# Fitting a nanobody to an ArsR family transcriptional regulator

The site on this ArsR family regulator posed two chemical problems at once. Its helices presented a tryptophan among aliphatic side chains, a surface that calls for close nonpolar packing. The neighbouring loops offered charges and exposed backbone, which need polar partners placed well enough to replace water.

Target: METEKGPGRESEKGPEQDLLADDDPRGEQLPQPDAADIELVKVLHALGDPVRLWLLKVYADGGQYSCKPGALGLDHLHKSTVSHHMRTLRESGVTSTRVVGRNRYVRLRREDLDARFPGLLDALIKSLPY

Starting nanobody: QVQLQESGGGLVQAGGSLRLSCAASGSIPSPNVMGWYRQAPGKEREFVAGIAGGFLPNYADSVKGRFTISRDNDTVYLQMNSLKPEDTAVYYCAAKFPPPDSEDEAIAYWGQGTQVTVSS

Predicted structure:
Amino acid sequence: METEKGPGRESEKGPEQDLLADDDPRGEQLPQPDAADIELVKVLHALGDPVRLWLLKVYADGGQYSCKPGALGLDHLHKSTVSHHMRTLRESGVTSTRVVGRNRYVRLRREDLDARFPGLLDALIKSLPY
Amino acid sequence: QVQLQESGGGLVQAGGSLRLSCAASGSIPSPNVMGWYRQAPGKEREFVAGIAGGFLPNYADSVKGRFTISRDNDTVYLQMNSLKPEDTAVYYCAAKFPPPDSEDEAIAYWGQGTQVTVSS
């Protein structure tokens, strides 16, 4: 069941905190499956979409990325559409989302997915142009 | 340091076609979105079409079915068919790439624009 956070977390205000390390204890991680529970069918379903494949390509460098459409090169998409894609990736186990104040940052769960499905991510990323 | 140069604009009668091209000088950071925006006199610049990573095209509702975006490396094309007088505008090429570890908007490079005029 998805955990609800208080209203107003999607404010248009700029980042209050710049870059955060992966192990920053101030960040709150949104619900996601444990690595041992990640299912291949759900991963493949989550990545069977052009927008989510673009997001995979963006996240492939290992960085943490804002959820805002403009920051992802998706400024022609509504915020709610982008949020749906983010939730789909998170609930499948492809990504993790860390909440710091009013900001949300997404990164690829590379180590978990490589351990669970060796070679899968590399093959997918190499198959995407540009 | 990245410069974008549009070409292919001009005057065309309604119902006609034009093909815009945009070439980048220098390497655009990857991954990126290349696309087209347009601005008519007295109006704000508006999104026309974009192609993320060369595989995810997107179009404004006003041009769907008439315009086709395509990309070959750092050159992007806009095939414009069934042109209407309301398509008259300066067309700008843009290349955008997402900045990691930031909430800032994607970094954008813009061309100088090419005029498209559609006569009735």

Residues are numbered sequentially along each chain, not by an antibody scheme. All structures and effects on binding were computed, so they are plausible estimates rather than measurements.

The nanobody's CDR1 and CDR2 gathered around target Trp54, while CDR3 ran along the target loop from Gln64 to Asp75. Each mutant was built on and compared with the template, the best design up to that point.

## E103K + D104E

This CDR3 pair was predicted to impair binding severely. Binder Glu103 had formed a salt bridge with target Lys68, while binder Asp104 only grazed target Ala71. The mutant had no reliable pose. Setting lysine against lysine probably hurt, although the swaps were not separated.

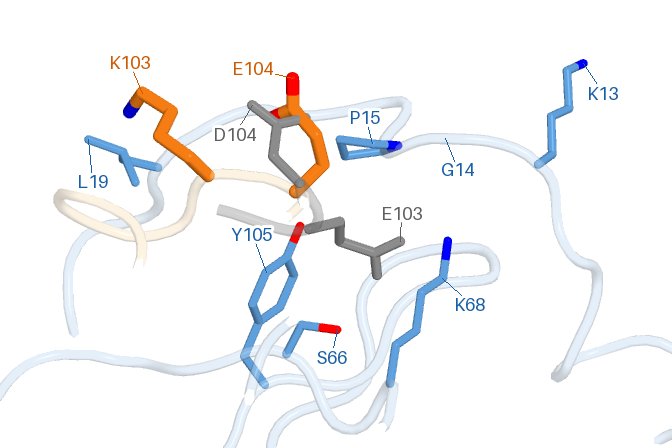
E103K + D104E laid onto the template pose near target Ser66 and Lys68, with old side chains gray, new ones orange and target residues blue. Dashes in these pictures mark polar contacts in a single prediction; only those that persist from model to model count as bonds in the text.

## S30R + K96I + P98V + A106P

Predicted affinity fell sharply with these swaps, and no dependable complex emerged. Binder Lys96 had paired with target Asp75, and binder Pro98 had nestled against target Trp54, Val58, Tyr65 and Leu72. Isoleucine cannot form that salt bridge. Proline, lacking an amide hydrogen, might also have disrupted the backbone bond from binder Ala106 to target Gly70.

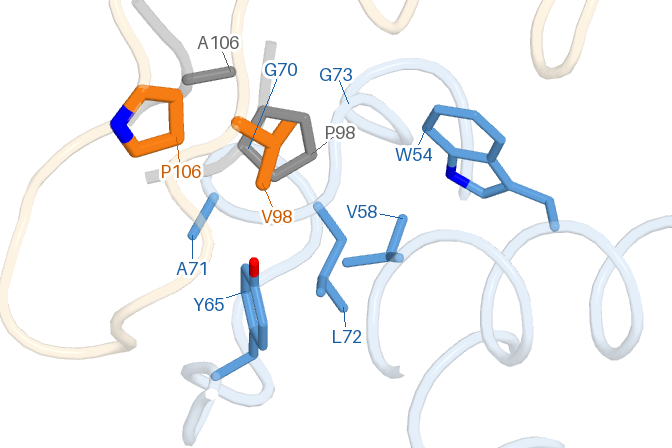
P98V + A106P superposed on the template pose beside target Trp54, Tyr65 and Gly70.

## P31G + A52G + G53F + D101E

This combination had far lower predicted affinity. Binder Pro31 and Ala52 had both rested on target Trp54, and glycines would strip away that packing. Phenylalanine added bulk nearby, while glutamate lengthened a binder residue bonded to target Gln64. With no trustworthy pose, the cause remained open.

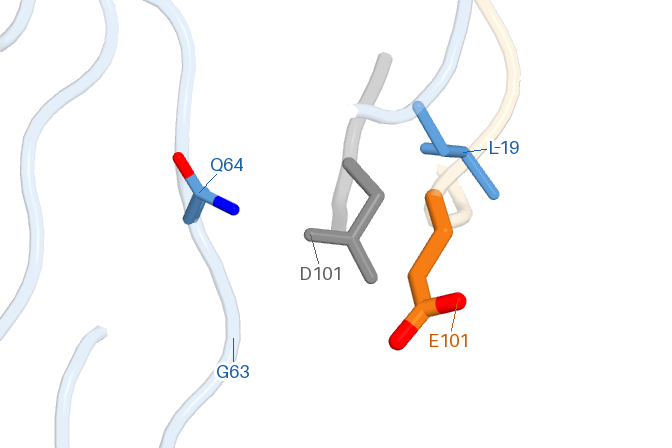
D101E placed on the template pose near target Gly63 and Gln64.

## P100N + S102D

A steep decrease in predicted affinity followed these swaps, and the mutant could not be placed with confidence. Binder Pro100 had lain against target Tyr65, whereas binder Ser102 made only glancing contacts. Losing the proline ring or adding another acid to an acidic CDR3 could have contributed.

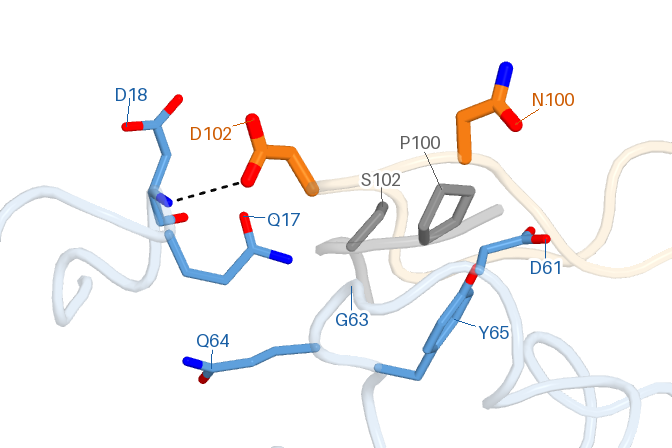
P100N + S102D with target Asp61, Gln64 and Tyr65.

## P31S + D104S

The two serines were predicted to impair binding greatly, leaving the pose uncertain. Binder Pro31 had covered target Trp54, Lys57 and Val58, a job for which a small polar side chain seems poorly suited. The mutant also lost a CDR3 charge, so either swap could have mattered.

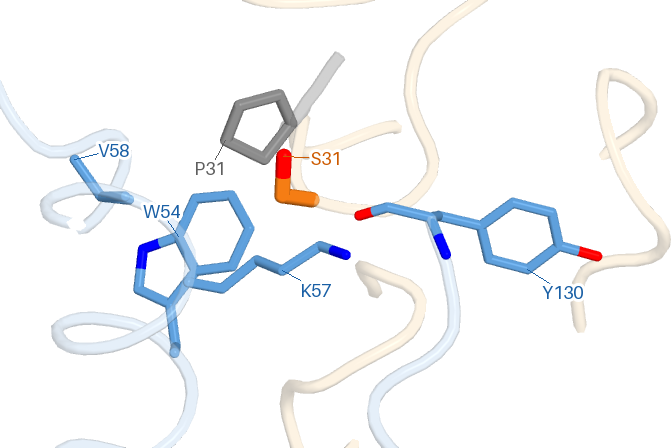
P31S overlaid on the template pose against target Trp54, Lys57 and Val58.

## S30Q + D104S

Predicted affinity was much lower for this pair, with no credible pose. Binder Ser30 and Asp104 had only brushed target Tyr130 and Ala71, respectively, so contacts did not explain the loss. The recurrence of D104S cast suspicion on that swap without isolating it.

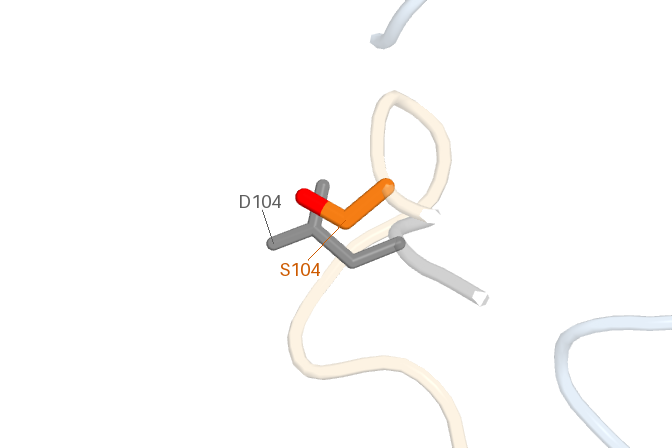
D104S laid onto the template pose, with no target residue near enough to draw.

## G53Y + E103P

These swaps decreased predicted affinity drastically, and no clear binding mode was found. Binder Gly53 had sat near target Trp54, Pro129 and Tyr130, where an aromatic ring might not fit. Proline removed the acid that paired with target Lys68 and would also restrict the CDR3 backbone.

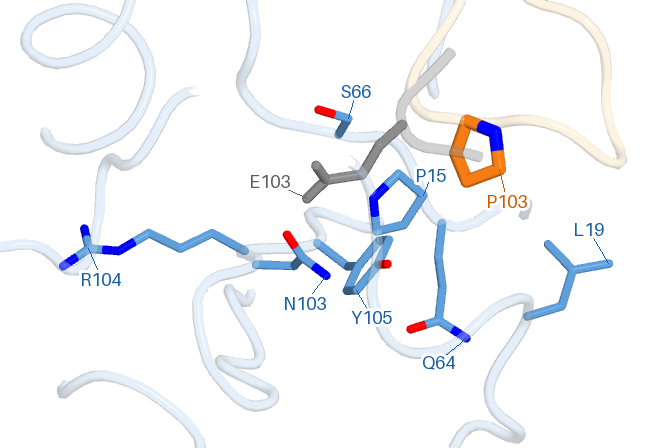
E103P set on the template pose near target Ser66, Asn103 and Tyr105.

## D101E + E103T

This mutant, too, had far lower predicted affinity and an unresolved pose. Threonine could not replace the salt bridge from binder Glu103 to target Lys68. The extra methylene at binder position 101 may also have disturbed hydrogen bonding to the backbone of target Gln64.

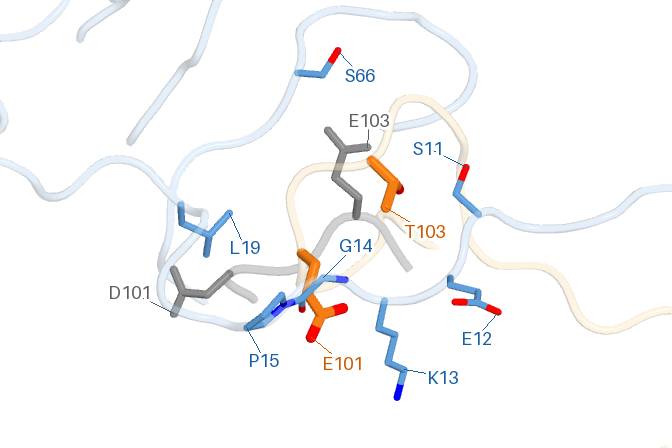
D101E + E103T with target Lys13, Leu19 and Ser66.

## N58T + E103D

Shortening these side chains was predicted to improve binding. Binder Thr58 preserved the hydrogen bond and packing with target His76. Binder Asp103 kept the salt bridge to target Lys68, packed against it and gained a hydrogen bond to target Ser66. The shorter acid may have fitted more snugly, though threonine could share the credit. This mutant became the template.

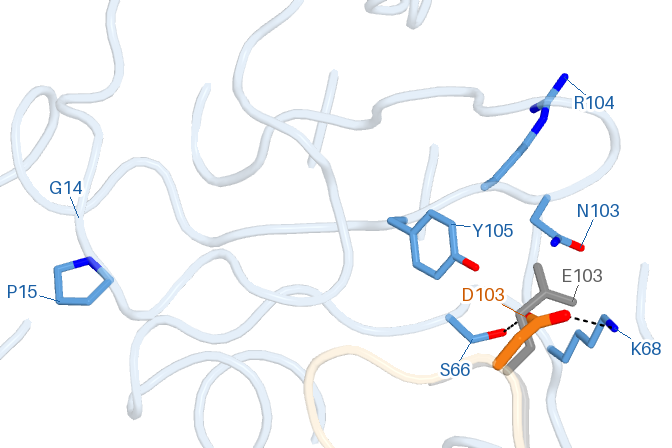
E103D beside target Ser66, Lys68 and Asn103.

## V33T + D103E

Predicted affinity decreased with this pair. Binder Val33 had packed on target Trp54 and Gly73, but the more polar threonine scarcely reached them. The restored glutamate lost target Lys68 to binder Asp104, and binder Pro98 and Pro100 shed nonpolar contacts. The loosened packing was a plausible cause.

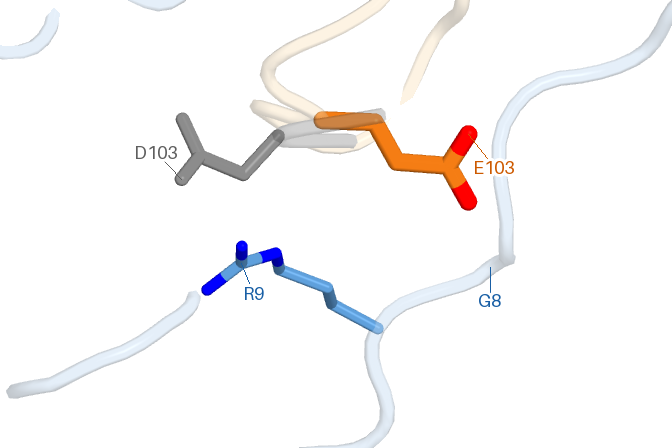
D103E near target Gly8 and Arg9, with the template laid onto the mutant's pose.

## N32K + P99N + P100R + S102V

These swaps left predicted affinity essentially unchanged. Binder Arg100 kept the packing on target Tyr65 and added a salt bridge to target Asp61. Binder Asn99 made a backbone bond to target Ala71, binder Val102 met target Glu16, and binder Lys32 stayed peripheral. Costs in desolvation and flexibility may have offset the new contacts, and the template was retained.

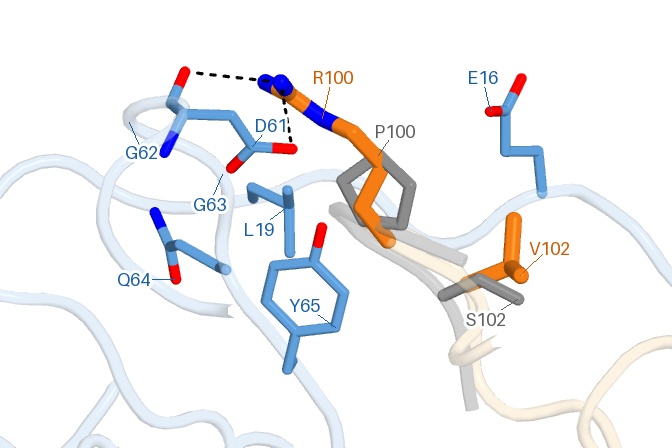
P100R + S102V with target Glu16, Asp61 and Tyr65.

## P99V + S102R

Predicted affinity was higher with this pair, which was carried forward. Both positions touched the target only lightly before and after. Binder Pro100 gained packing on target Gly63, while binder Asp101 and Asp103 each lost a hydrogen bond. The contacts offered no clear explanation.

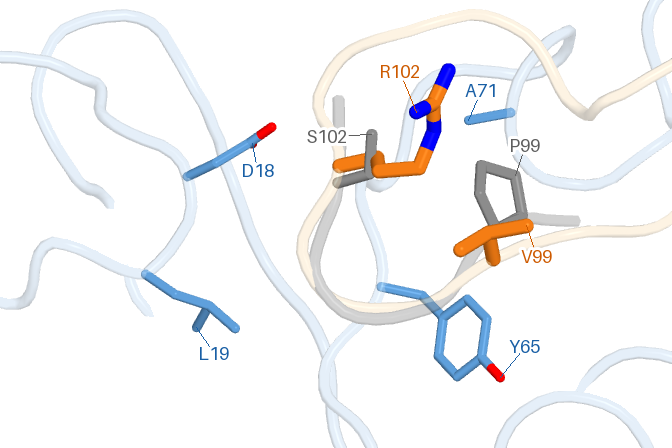
P99V + S102R near target Asp18, Tyr65 and Ala71.

## I28L + D101G

No appreciable change in predicted affinity resulted, so the template stood. Binder position 28 had no lasting target contact with either side chain. Binder Gly101 kept the backbone bond to target Gln64, suggesting that the aspartate side chain was dispensable here. Binder Asp104 gained a salt bridge to target Lys68 and a backbone bond to target Ala71.

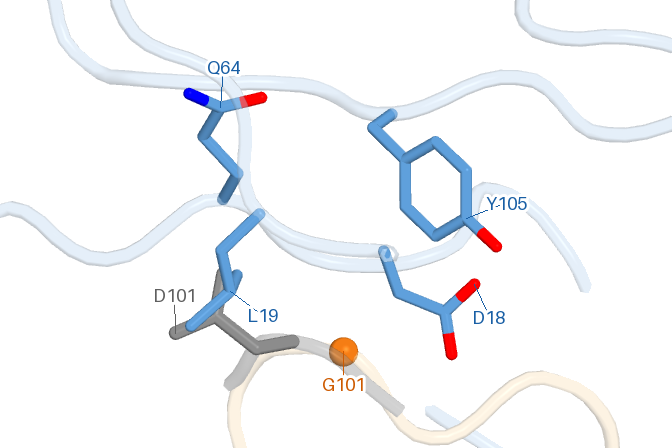
D101G beside target Leu19 and Gln64.

## S30T + D101Y

Predicted affinity stayed about level, and these swaps were not kept. Binder Thr30 packed on target Tyr130, which serine had only skimmed. Binder Tyr101 held the same backbone bond to target Gln64 as glycine had, consistent with recognition through the main chain.

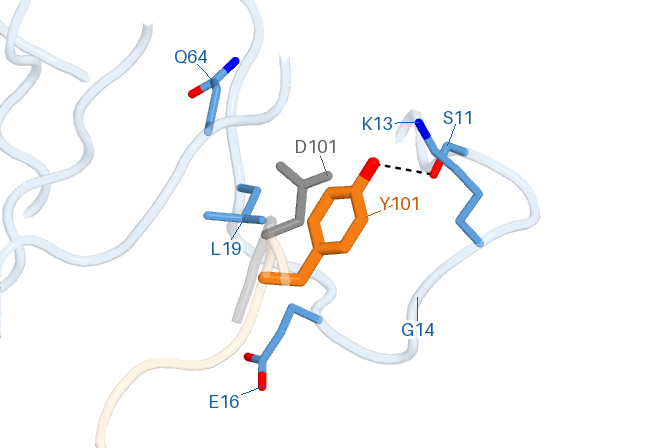
D101Y with target Glu16, Leu19 and Gln64.

## I28L + P29S + S30G + D101G

This set increased predicted affinity and became the template. Binder Gly101 again kept its backbone bond, and binder Asp104 engaged target Lys68 and Ala71. Because I28L + D101G had been neutral, the gain pointed to adding P29S + S30G. Neither new residue held a steady target contact, so an effect on CDR1 conformation was one possibility.

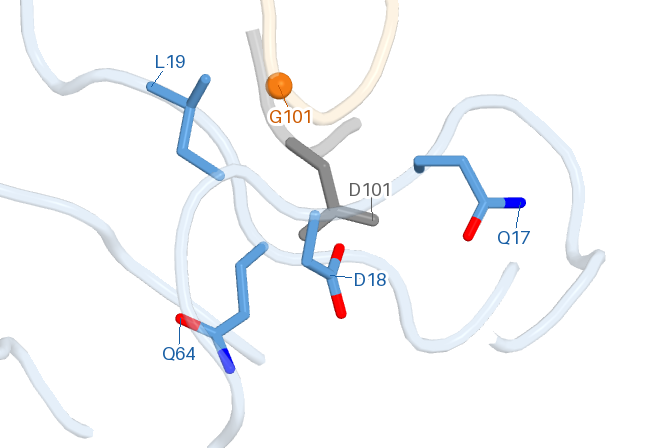
D101G near target Asp18, Leu19 and Gln64.

## P31D + A52Y

Binding was predicted to be heavily impaired by these swaps. Binder Asp31 gained a salt bridge to target Lys57, and binder Tyr52 hydrogen-bonded to target His76 and the backbone of target Gly73. However, the pose shifted and binder Val33 lost its packing on that glycine. Charge and bulk beside target Trp54 apparently cost more than the new bonds returned.

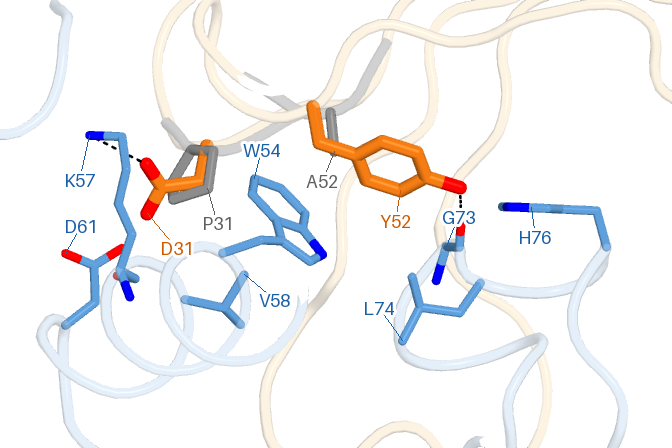
P31D + A52Y among target Trp54, Lys57, Gly73 and His76.

## P31F + P100Q

Replacing both prolines lowered predicted affinity greatly. Binder Phe31 reached target Tyr130 and binder Gln100 hydrogen-bonded to target Asp61, but the nanobody moved. Binder Phe55 lost target Leu53 and Trp54, and binder Val33 lost target Gly73. The larger ring may have displaced the central packing, though it was not tried alone.

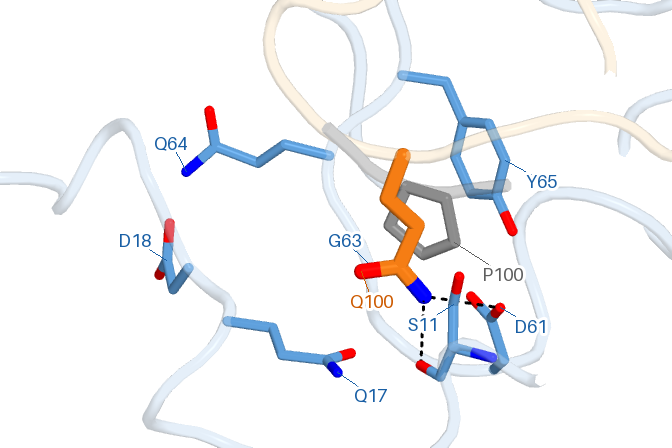
P100Q beside target Asp61, Gly63 and Tyr65.

## The final design

The best design carried I28L + P29S + S30G + N58T + P99V + D101G + S102R + E103D. Its modelled interface was confident, and its predicted affinity was far higher than at the start.

Final nanobody: QVQLQESGGGLVQAGGSLRLSCAASGSLSGPNVMGWYRQAPGKEREFVAGIAGGFLPTYADSVKGRFTISRDNDTVYLQMNSLKPEDTAVYYCAAKFPVPGRDDEAIAYWGQGTQVTVSS

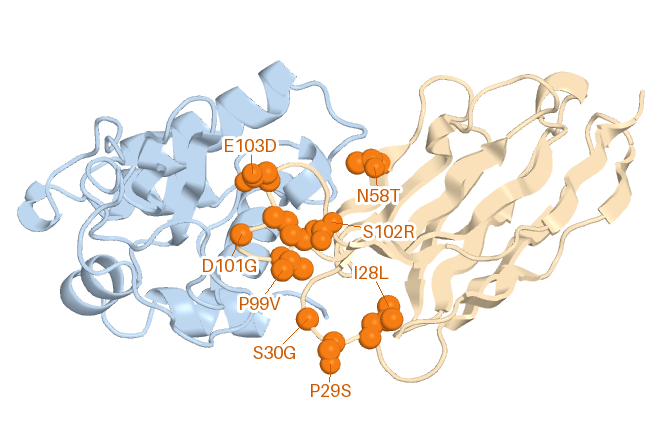
The final complex, with the target pale blue, the binder pale orange and side chains that differ from the start as orange spheres.

## What the target wants from a binder

The predictions favored a nonpolar enclosure for target Trp54, built from binder Pro31, Val33, Ala52, Phe55, Leu56 and Pro98, with Pro100 covering target Tyr65. Binder Phe47 and a small hydrogen-bonding residue, Thr58, suited target His76.

Along the target loop, they favored a base at binder position 96 for target Asp75 and short acids at binder positions 103 and 104. In the final model, binder Asp104 paired with target Lys68, while binder Asp103 hydrogen-bonded to target Ser66 and Tyr105. Binder positions 101, 104 and 106 made backbone bonds to target Gln64, Ala71 and Gly70, respectively, and position 101 accepted glycine or tyrosine.

The predictions argued against replacing binder Pro31, enlarging binder positions 52 and 53, or removing the acids near target Lys68, although each was tried only alongside other swaps. Extra polar contacts brought no predicted benefit when the packing around target Trp54 was disturbed.